Mutations in a minibinder at the surface of a DsbA family protein

The surface covered here is mostly helical, with a greasy patch of leucine, isoleucine and alanine flanked by acidic side chains. Beside it lie a strand rich in charged residues and a second helix that offers both valine and arginine. The target is a DsbA family protein from unclassified Streptomyces, and the binder is a minibinder of 67 residues. Every structure is modelled, and each effect on binding is a computed verdict, drawn from how a structure prediction model rated the interface, not a measurement.

Target sequence: MSEPTPHPVVLDVWCDLQCPDCRTALDDVRALRERFGDRLDVRLRHFPLEKHRHAYAAAQAAEEAVDQGKGREFYEAVLARVEDLDKGGEEFLLRTARELGLDADEFDTALIDGRHLLIVDADQAEGKAIGVTGTPTYVIDGERLDGGKSQEGLRTRIAEIATRLIAAEPSA

Starting binder sequence: QTAAELAMRIYRLLYAYLGSEDAAFEILRRLFERYRGRRRGSRREFFERMLRAAERYRERRPRRLFQ

A model of the two together, with the target as the first chain:
């Protein structure tokens, strides 16, 4: 029986669900996942920006969607309609949860009782500690790559780093 | 335990994890502000929930969006 794959290359992505540039980041993440498969572990990190009125609620909602097993679907649905989040706030988040078949009563309670506040705050604090100031921000192999610029340049650079790390593995 | 005692336990866990007094204090300050804004359940119950979240933060982080 062969051993499990070596430790995957980790890509951290600090995102704000009310940030239109994070919608573009999803496309980059999809392409990178398609290219590298299980060799790339993409991790979402919350970084709600202070200027975005609904970003904090959206981050908490995404955590509840993860707990209910549809985190990816929720994140994608919200970013695809980021303008609707901007206009509708928590009502949009609840509607999205219902459309995905989530437990709407539990979802509504999660937005009220604060169960996810600390996780979001801790992610944001970690991002600030490593110099994140905007979204999306990518971190791979200790290198921080600021988003909001050409998406082609960022995807290419991330792929170069991942390729180098995979090629450097002794048992690969 | 009082809410104040729970708050201090939360602070210590965050400081141990984050390595920054400023960050741990800021998170705690925001939790107090948010508690006042929502009024769901008792203050003790709210901070008990936050303590459990702080204890679990290491175990659940980072999250895998695409797995």
């Amino acid at each position: 029986m062969s051993e499990p794959t070596p430790h995957p290359v980790v890509l951290d992505v600090w995102c704000d669900l009310q940030c239109p540039d994070c919608r573009t980041a999803l496309d980059d993440v999809r392409a990178l996942r398609e290219r590298f498969g299980d060799r790339l572990d993409v991790r979402l990190r919350h970084f709600p920006l202070e200027k975005h009125r609904h970003a904090y609620a959206a981050a908490q909602a995404a955590e509840e969607a993860v707990d209910q097993g549809k985190g990816r679907e929720f994140y994608e649905a919200v970013l695809a309609r980021v303008e609707d989040l901007d206009k509708g706030g928590e009502e949009f988040l609840l509607r999205t949860a219902r459309e995905l078949g989530l437990d709407a009563d539990e979802f509504d309670t999660a937005l009220i009782d604060g169960r996810h506040l600390l996780i979001v705050d801790a992610d944001q604090a970690e991002g600030k500690a490593i110099g994140v100031t905007g979204t999306p921000t990518y971190v791979i192999d200790g290198e921080r790559l600021d988003g909001g610029k050409s998406q082609e340049g960022l995807r290419t650079r991330i792929a170069e780093i991942a390729t180098r790390l995979i090629a450097a593995e002794p048992s690969a | 335990q009082t809410a104040a005692e729970l708050a201090m336990r939360i602070y210590r866990l965050l400081y141990a994890y984050l390595g920054s007094e400023d960050a741990a204090f800021e998170i705690l300050r925001r939790l107090f502000e948010r508690y006042r804004g929502r009024r769901r359940g008792s203050r003790r119950e709210f901070f008990e929930r936050m303590l459990r979240a702080a204890e679990r933060y290491r175990e659940r982080r980072p999250r895998r969006l695409f797995q």

The target's greasy patch includes Leu117, Leu118, Ile119, Ala122 and Ala125, with Asp121, Asp123 and Glu126 among them. Its strand runs from Asp41 to His46, and its second helix contributes Val29 and Arg33. The binder lays helices 2 and 3 over the patch, and its C-terminal tail reaches the strand and the second helix. Each mutant below is compared with the parent sequence, meaning the best design up to that point.

1. What happens if the tail gives up a full positive charge in Arg64His? In the parent sequence, the binder's Arg64 forms a salt bridge with the target's Asp41. The calculation rates the mutant level with the parent, which stays in place. His64 still hydrogen-bonds to Asp41 and packs against it, so the smaller polar ring probably replaces most of what the arginine did.

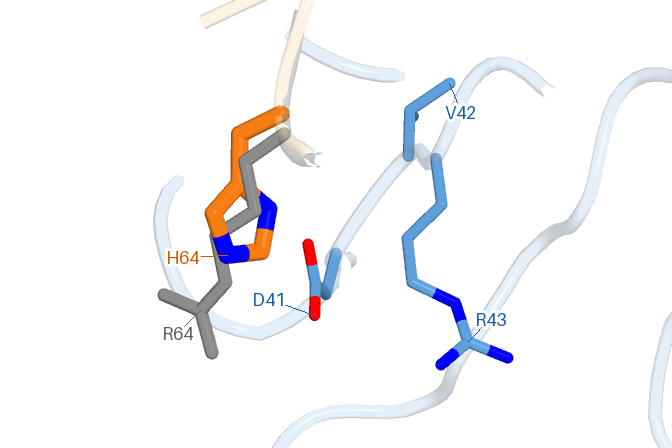
Arg64His on the binder, with the old side chain in gray, the new one in orange, and the target's Asp41, Val42 and Arg43 in blue. Only one of the repeated predictions is pictured each time, with dashes for its possible hydrogen bonds; the text goes by what most predictions agree on, which may be fewer bonds.

2. Can helix 1 carry a charge at its edge of the interface, as in Leu18Arg? The binder's Leu18 only grazes the target's Ala122, Ala125 and Glu126. The mutant is disfavored by the calculation, and the parent sequence is kept. Arg18 is not placed reliably in the model. A likely reason is that a long charged chain suits the neighboring alanines poorly, even with a glutamate close by.

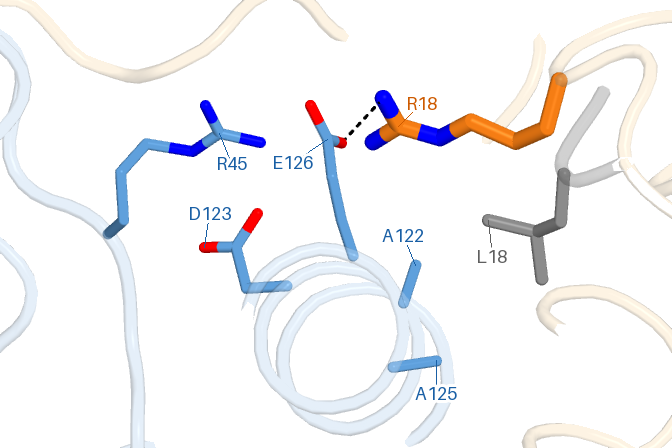
Leu18Arg on the binder, near the target's Arg45, Ala122, Asp123, Ala125 and Glu126.

3. What do two larger hydrophobic side chains do, one on helix 2 and one in the tail, in Ala23Ile + Phe66Trp? The binder's Ala23 has only a light touch on the target's Ala125. Phe66 packs among Val29, Arg33 and Arg72, and its backbone hydrogen-bonds to Arg33. The double mutant ranks higher and becomes the parent sequence. Ile23 now packs against Ala125 and Ala129, while Trp66 keeps its three neighbors and adds Val42. The extra hydrophobic contact may explain the gain, but the pair was tested together, so neither mutation can claim it.

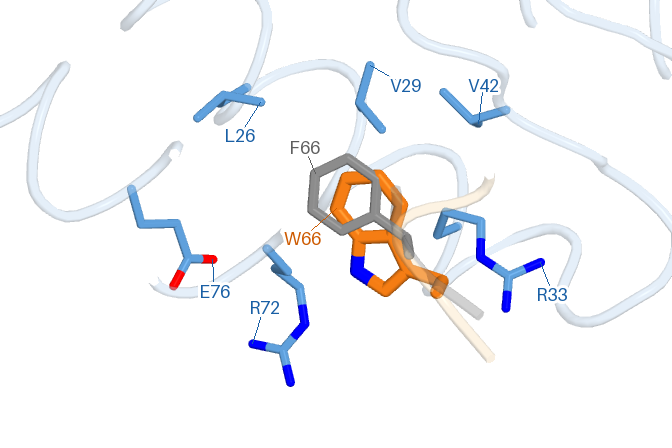
Phe66Trp on the binder, with the target's Leu26, Val29, Arg33, Val42, Arg72 and Glu76.

4. Does an aromatic ring fit at the center of helix 2, in Leu31Phe? The binder's Leu31 packs against the target's Leu118. This mutant ranks far lower, so leucine stays. No dependable position is predicted for Phe31. The ring is probably too bulky for the space that leucine fills.

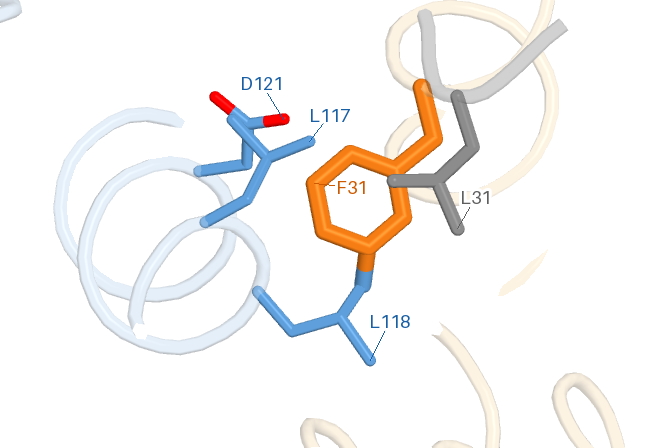
Leu31Phe on the binder, beside the target's Leu117, Leu118 and Asp121.

5. Can tyrosine serve in two places at once, in Arg30Tyr + Trp66Tyr? The binder's Arg30 forms salt bridges with the target's Glu50 and Asp121 and hydrogen-bonds to Gln124, though it also sits near the like-charged Lys128. Trp66 packs among Val29, Arg33, Val42 and Arg72. The calculation strongly disfavors the pair, and the parent sequence stands. Neither tyrosine is positioned with confidence. Losing charge at one site and ring size at the other could each contribute, and this test cannot separate them.

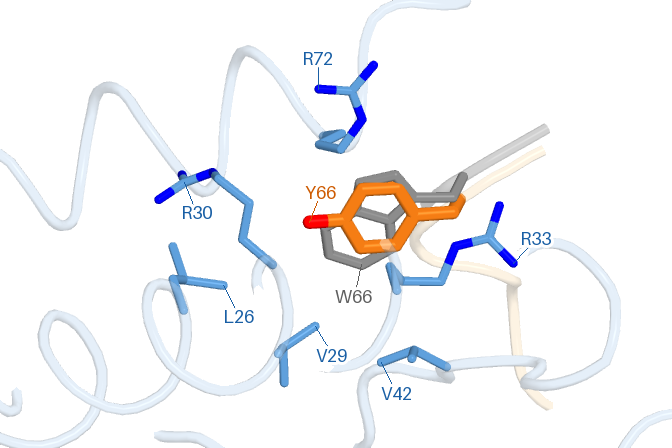
Trp66Tyr on the binder, with the target's Leu26, Val29, Arg30, Arg33, Val42 and Arg72.

6. Is a shorter side chain enough on helix 3, in Arg49His? The binder's Arg49 hydrogen-bonds to the backbone of the target's Asp113. The mutant ranks lower and is not carried forward. His49 holds no lasting contact with the target, although the binder's Leu65 now packs against Val66. The likely cost is a lost polar contact with nothing at that position to replace it.

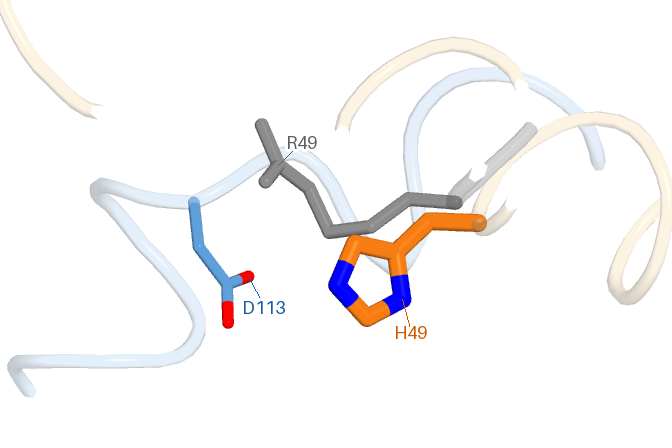
Arg49His on the binder, next to the target's Asp113.

7. What if the same position turns hydrophobic, in Arg49Ile? Again the residue replaced is the arginine that hydrogen-bonds to the backbone of Asp113. This time the result is a near tie, and the parent sequence remains. Ile49 packs against the target's Arg115. Elsewhere, the binder's Met50 gains Gly114 and its Arg61 gains a salt bridge with Glu126, while Ala53 loses Leu118. Unlike histidine, isoleucine makes a contact of its own, which may offset the lost hydrogen bond.

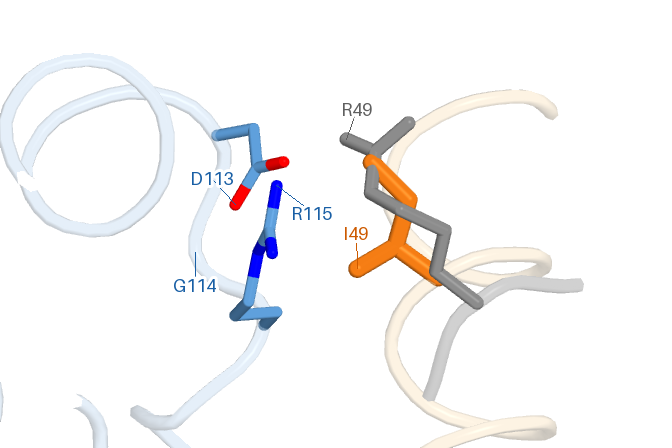
Arg49Ile on the binder, with the target's Asp113, Gly114 and Arg115.

8. Would a longer, more flexible side chain do the work of leucine, in Leu31Met? The binder's Leu31 packs against the target's Leu118. The calculation disfavors the change, and leucine is retained. Met31 still packs against Leu118, and the binder's Met50 and Arg40 even gain neighbors, though Tyr57 loses its hydrogen bond to Glu126. The listed contacts do not clearly explain the drop; the flexibility of methionine is one possible cost.

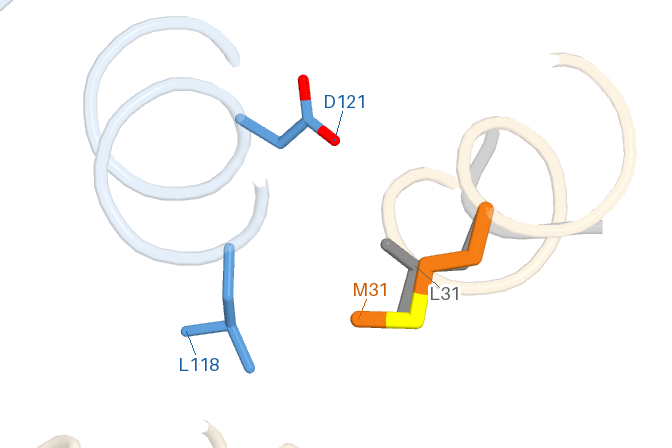
Leu31Met on the binder, with the target's Leu118 and Asp121.

9. Does the tail need its charge at position 63, in Arg63Gln? The binder's Arg63 packs against the target's Glu63 and forms a salt bridge with it. The mutant ranks about even, so nothing changes in the parent sequence. Gln63 barely reaches Arg43, while the binder's Arg60 now packs against Ile119. That salt bridge seems to add little to the predicted binding, perhaps because it lies at the edge.

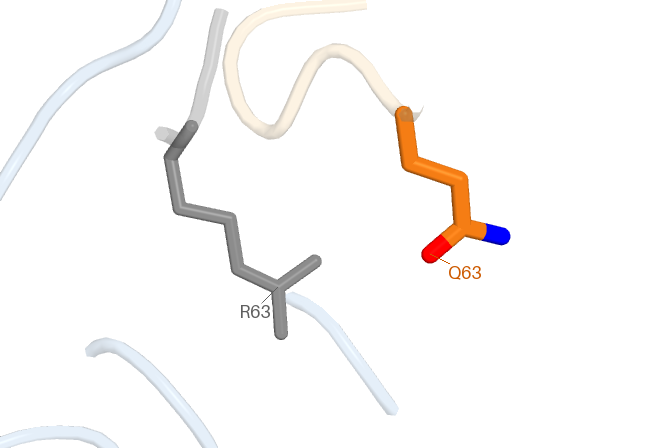
Arg63Gln on the binder, with the old binder laid onto the new pose; no target residue is close enough to be drawn.

10. What follows from replacing a proline near the end of helix 3, in Pro62Arg? The binder's Pro62 packs against the target's Arg43. The mutant is favored by the calculation and becomes the parent sequence. Arg62 actually sits near the like charge of Arg43, so its own contact is no obvious benefit. The binder's Arg61 gains a salt bridge with Glu126, and Arg63 stops packing against Glu63. Proline fits poorly within a helix, so its removal may be what helps.

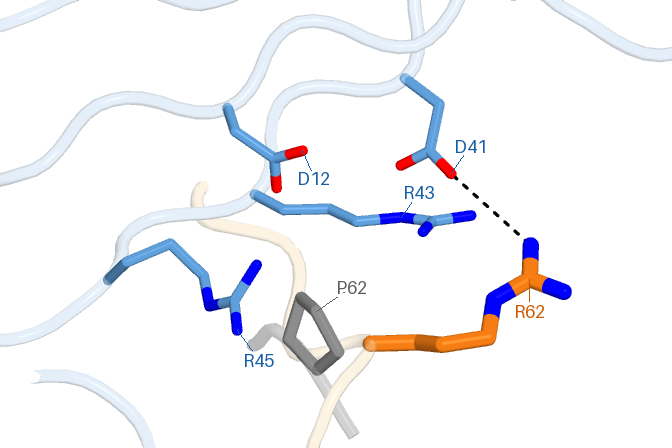
Pro62Arg on the binder, with the target's Asp12, Asp41, Arg43 and Arg45.

11. Would the opposite charge be better there, in Arg62Glu? The binder's new Arg62 lies close to the target's Arg43, positive beside positive. The calculation sees no real difference, and Arg62 stays. Glu62 packs against Arg43, yet that more compatible pairing brings no gain. The charge at this position therefore appears to matter little, which fits the idea that losing proline was the useful step.

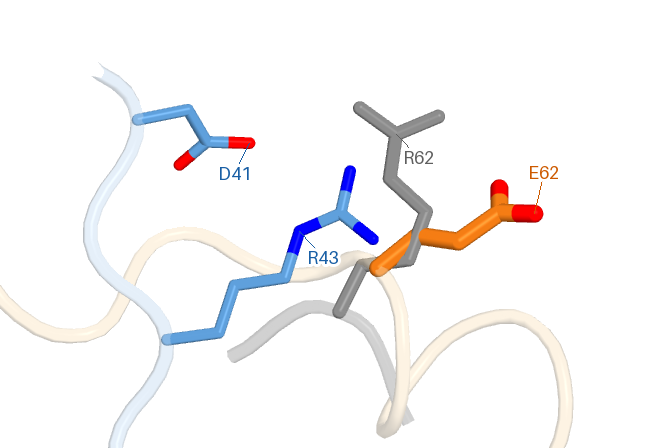
Arg62Glu on the binder, with the target's Asp41 and Arg43.

12. Can an aromatic ring replace a hydrogen-bonding arginine in the loop between helices 2 and 3, in Arg38Phe? The binder's Arg38 hydrogen-bonds to the backbone of the target's Ile112 and Asp113. The two versions rank alike, and the parent sequence is unchanged. Phe38 packs against Asp113 and Gly114 instead. Packing probably makes up for the lost hydrogen bonds.

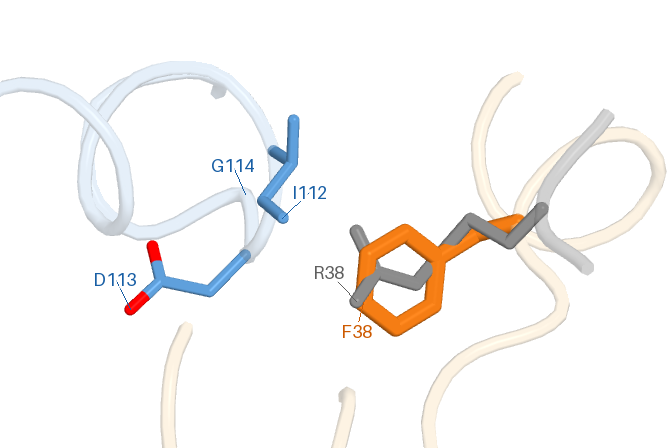
Arg38Phe on the binder, with the target's Ile112, Asp113 and Gly114.

13. How much does ring size matter on helix 3, in Phe46Val? The binder's Phe46 packs against the target's Leu117. The mutant falls far below the parent sequence, which keeps its phenylalanine. Val46 has no stable contact with the target. The binder's Leu14 and Tyr35 pick up Leu118 and Gly114, but Ile23 loses Ala129 and Arg49 loses its packing on Arg115. Valine is probably too small to reach Leu117.

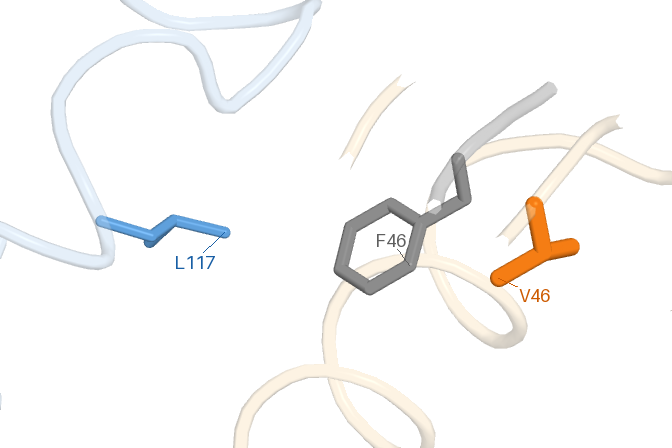
Phe46Val on the binder, beside the target's Leu117.

14. Are two smaller side chains tolerated together, in Leu31Val + Arg63Thr? The binder's Leu31 packs against the target's Leu118, and Arg63 packs against Val66 and forms a salt bridge with Glu63. The pair comes out roughly equal, so the parent sequence carries on. Val31 still packs against Leu118, while Thr63 scarcely meets Val42. The binder's Ile27 also gains Leu118. Retained hydrophobic contact at position 31 may be why so little changes, though a small effect of one mutation could hide the other's.

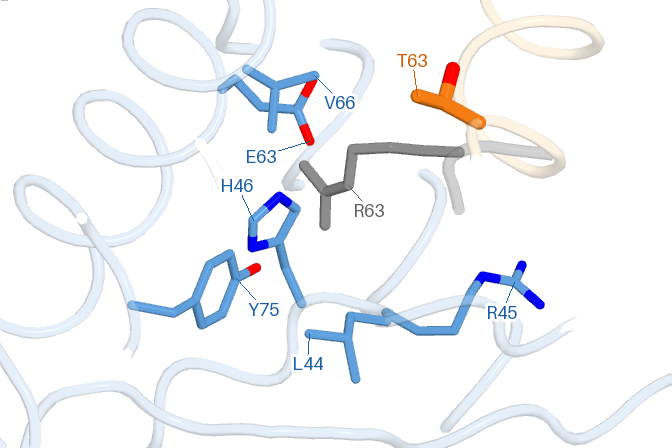
Arg63Thr on the binder, with the target's Leu44, Arg45, His46, Glu63, Val66 and Tyr75.

15. What happens when one isoleucine shrinks and another becomes aromatic, in Ile10Ala + Ile27Tyr? The binder's Ile10 lightly touches the target's Leu118, and Ile27 packs against Ala122 and Ala125. The double mutant is strongly disfavored and is dropped. Neither new residue has a trustworthy placement. Tyrosine may be too large and polar for the alanine surface, but the test does not show which mutation does the damage.

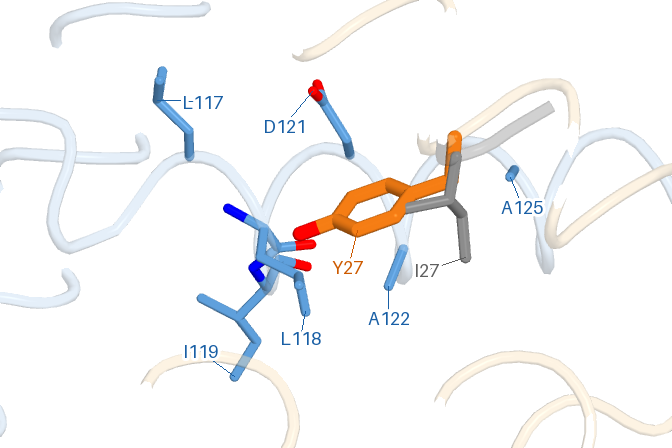
Ile27Tyr on the binder, with the mutant laid onto the earlier pose, near the target's Leu117, Leu118, Ile119, Asp121, Ala122 and Ala125.

16. Would still more bulk help at position 23, in Ile23Trp? The binder's Ile23 packs against the target's Ala125 and Ala129. Tryptophan ranks lower here, and isoleucine is kept. Trp23 packs against Ala125 and Lys128 but no longer against Ala129. The large ring probably fits this shallow alanine surface less well.

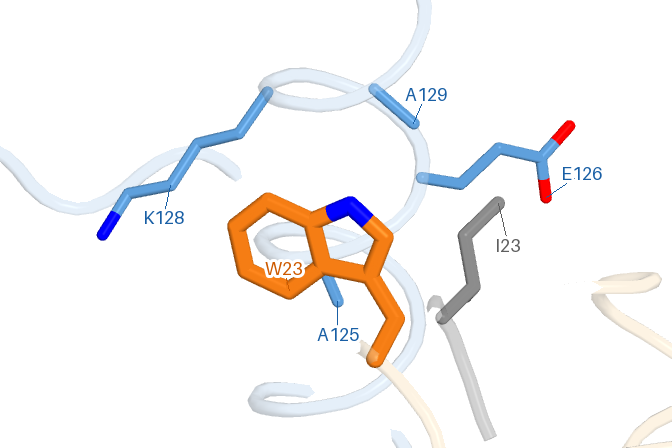
Ile23Trp on the binder, with the target's Ala125, Glu126, Lys128 and Ala129.

17. Can helix 2 do without its charge at position 30, in Arg30Ala? The binder's Arg30 packs against the target's Asp121, forms a salt bridge with it and hydrogen-bonds to Gln124, but lies near the like-charged Lys128. The mutant ranks higher and is the new parent sequence. Ala30 keeps only packing against Asp121. Relief from the repulsion near Lys128 may outweigh the polar contacts given up.

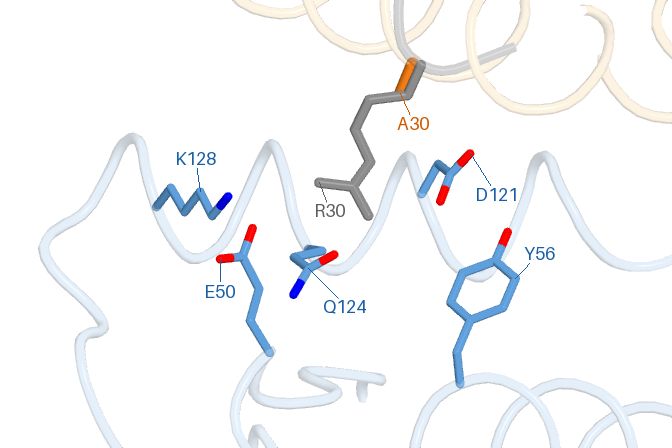
Arg30Ala on the binder, with the target's Glu50, Tyr56, Asp121, Gln124 and Lys128.

18. What if the side chain at position 64 is removed altogether, in Arg64Gly? The binder's Arg64 forms salt bridges with the target's Asp38 and Asp41, packs against Asp41, and sits near the like charge of Arg33. The calculation favors glycine, which is carried forward. Gly64 only skims Asp41, Val42 and Arg43. Elsewhere, the binder's Tyr57 gains hydrogen bonds to Arg45 and Asp123, and Met50 packs against Leu118. The contacts at position 64 do not explain the gain by themselves.

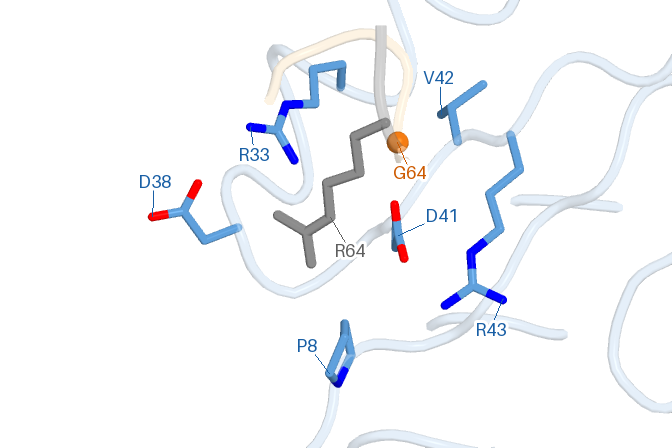
Arg64Gly on the binder, with the target's Pro8, Arg33, Asp38, Asp41, Val42 and Arg43.

The best design overall is this last mutant, which carries Ala23Ile, Phe66Trp, Pro62Arg, Arg30Ala and Arg64Gly. It ranks far above the starting sequence, and its interface is predicted with confidence.

Final binder sequence: QTAAELAMRIYRLLYAYLGSEDIAFEILRALFERYRGRRRGSRREFFERMLRAAERYRERRRRGLWQ

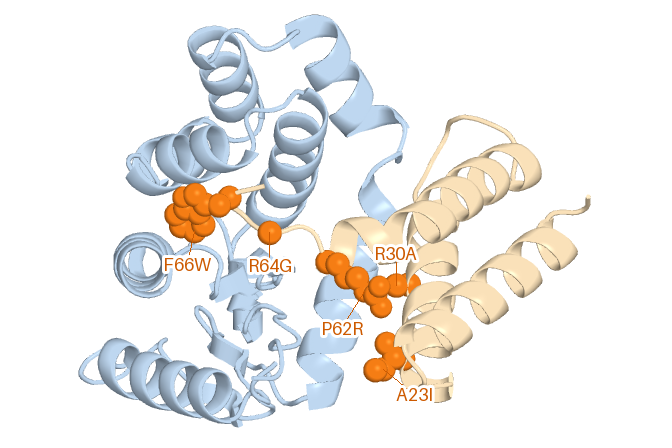
The whole final complex, with the target in pale blue, the binder in pale orange, and the side chains that differ from the start as orange spheres.

What does this target want from a binder? The predictions favor hydrophobic side chains of fitted size over its greasy patch. Position 31 suits leucine; phenylalanine and methionine rank lower, while valine is tolerated alongside a second mutation. Position 46 needs the reach of phenylalanine toward Leu117. At position 23, isoleucine ranks above tryptophan, and isoleucine is the safer choice at 27, though tyrosine was tried there only in a pair. In the tail, Trp66 packs among Val29, Arg30, Arg33, Val42 and Arg72; its advantage is likewise seen only in combination.

Charge is worth keeping selectively. In the final model, Arg34 pairs with Asp121, but no mutant tests it. Position 49 accepts arginine or isoleucine but not histidine, and position 38 accepts arginine or phenylalanine. Position 63 is permissive, and position 62 takes either charge once proline is gone. Alanine at 30 and glycine at 64 show that losing a salt bridge can accompany a better predicted interface. The designs to avoid are those with oversized rings against the alanines, a charge at position 18, or arginines kept merely because an acid is near.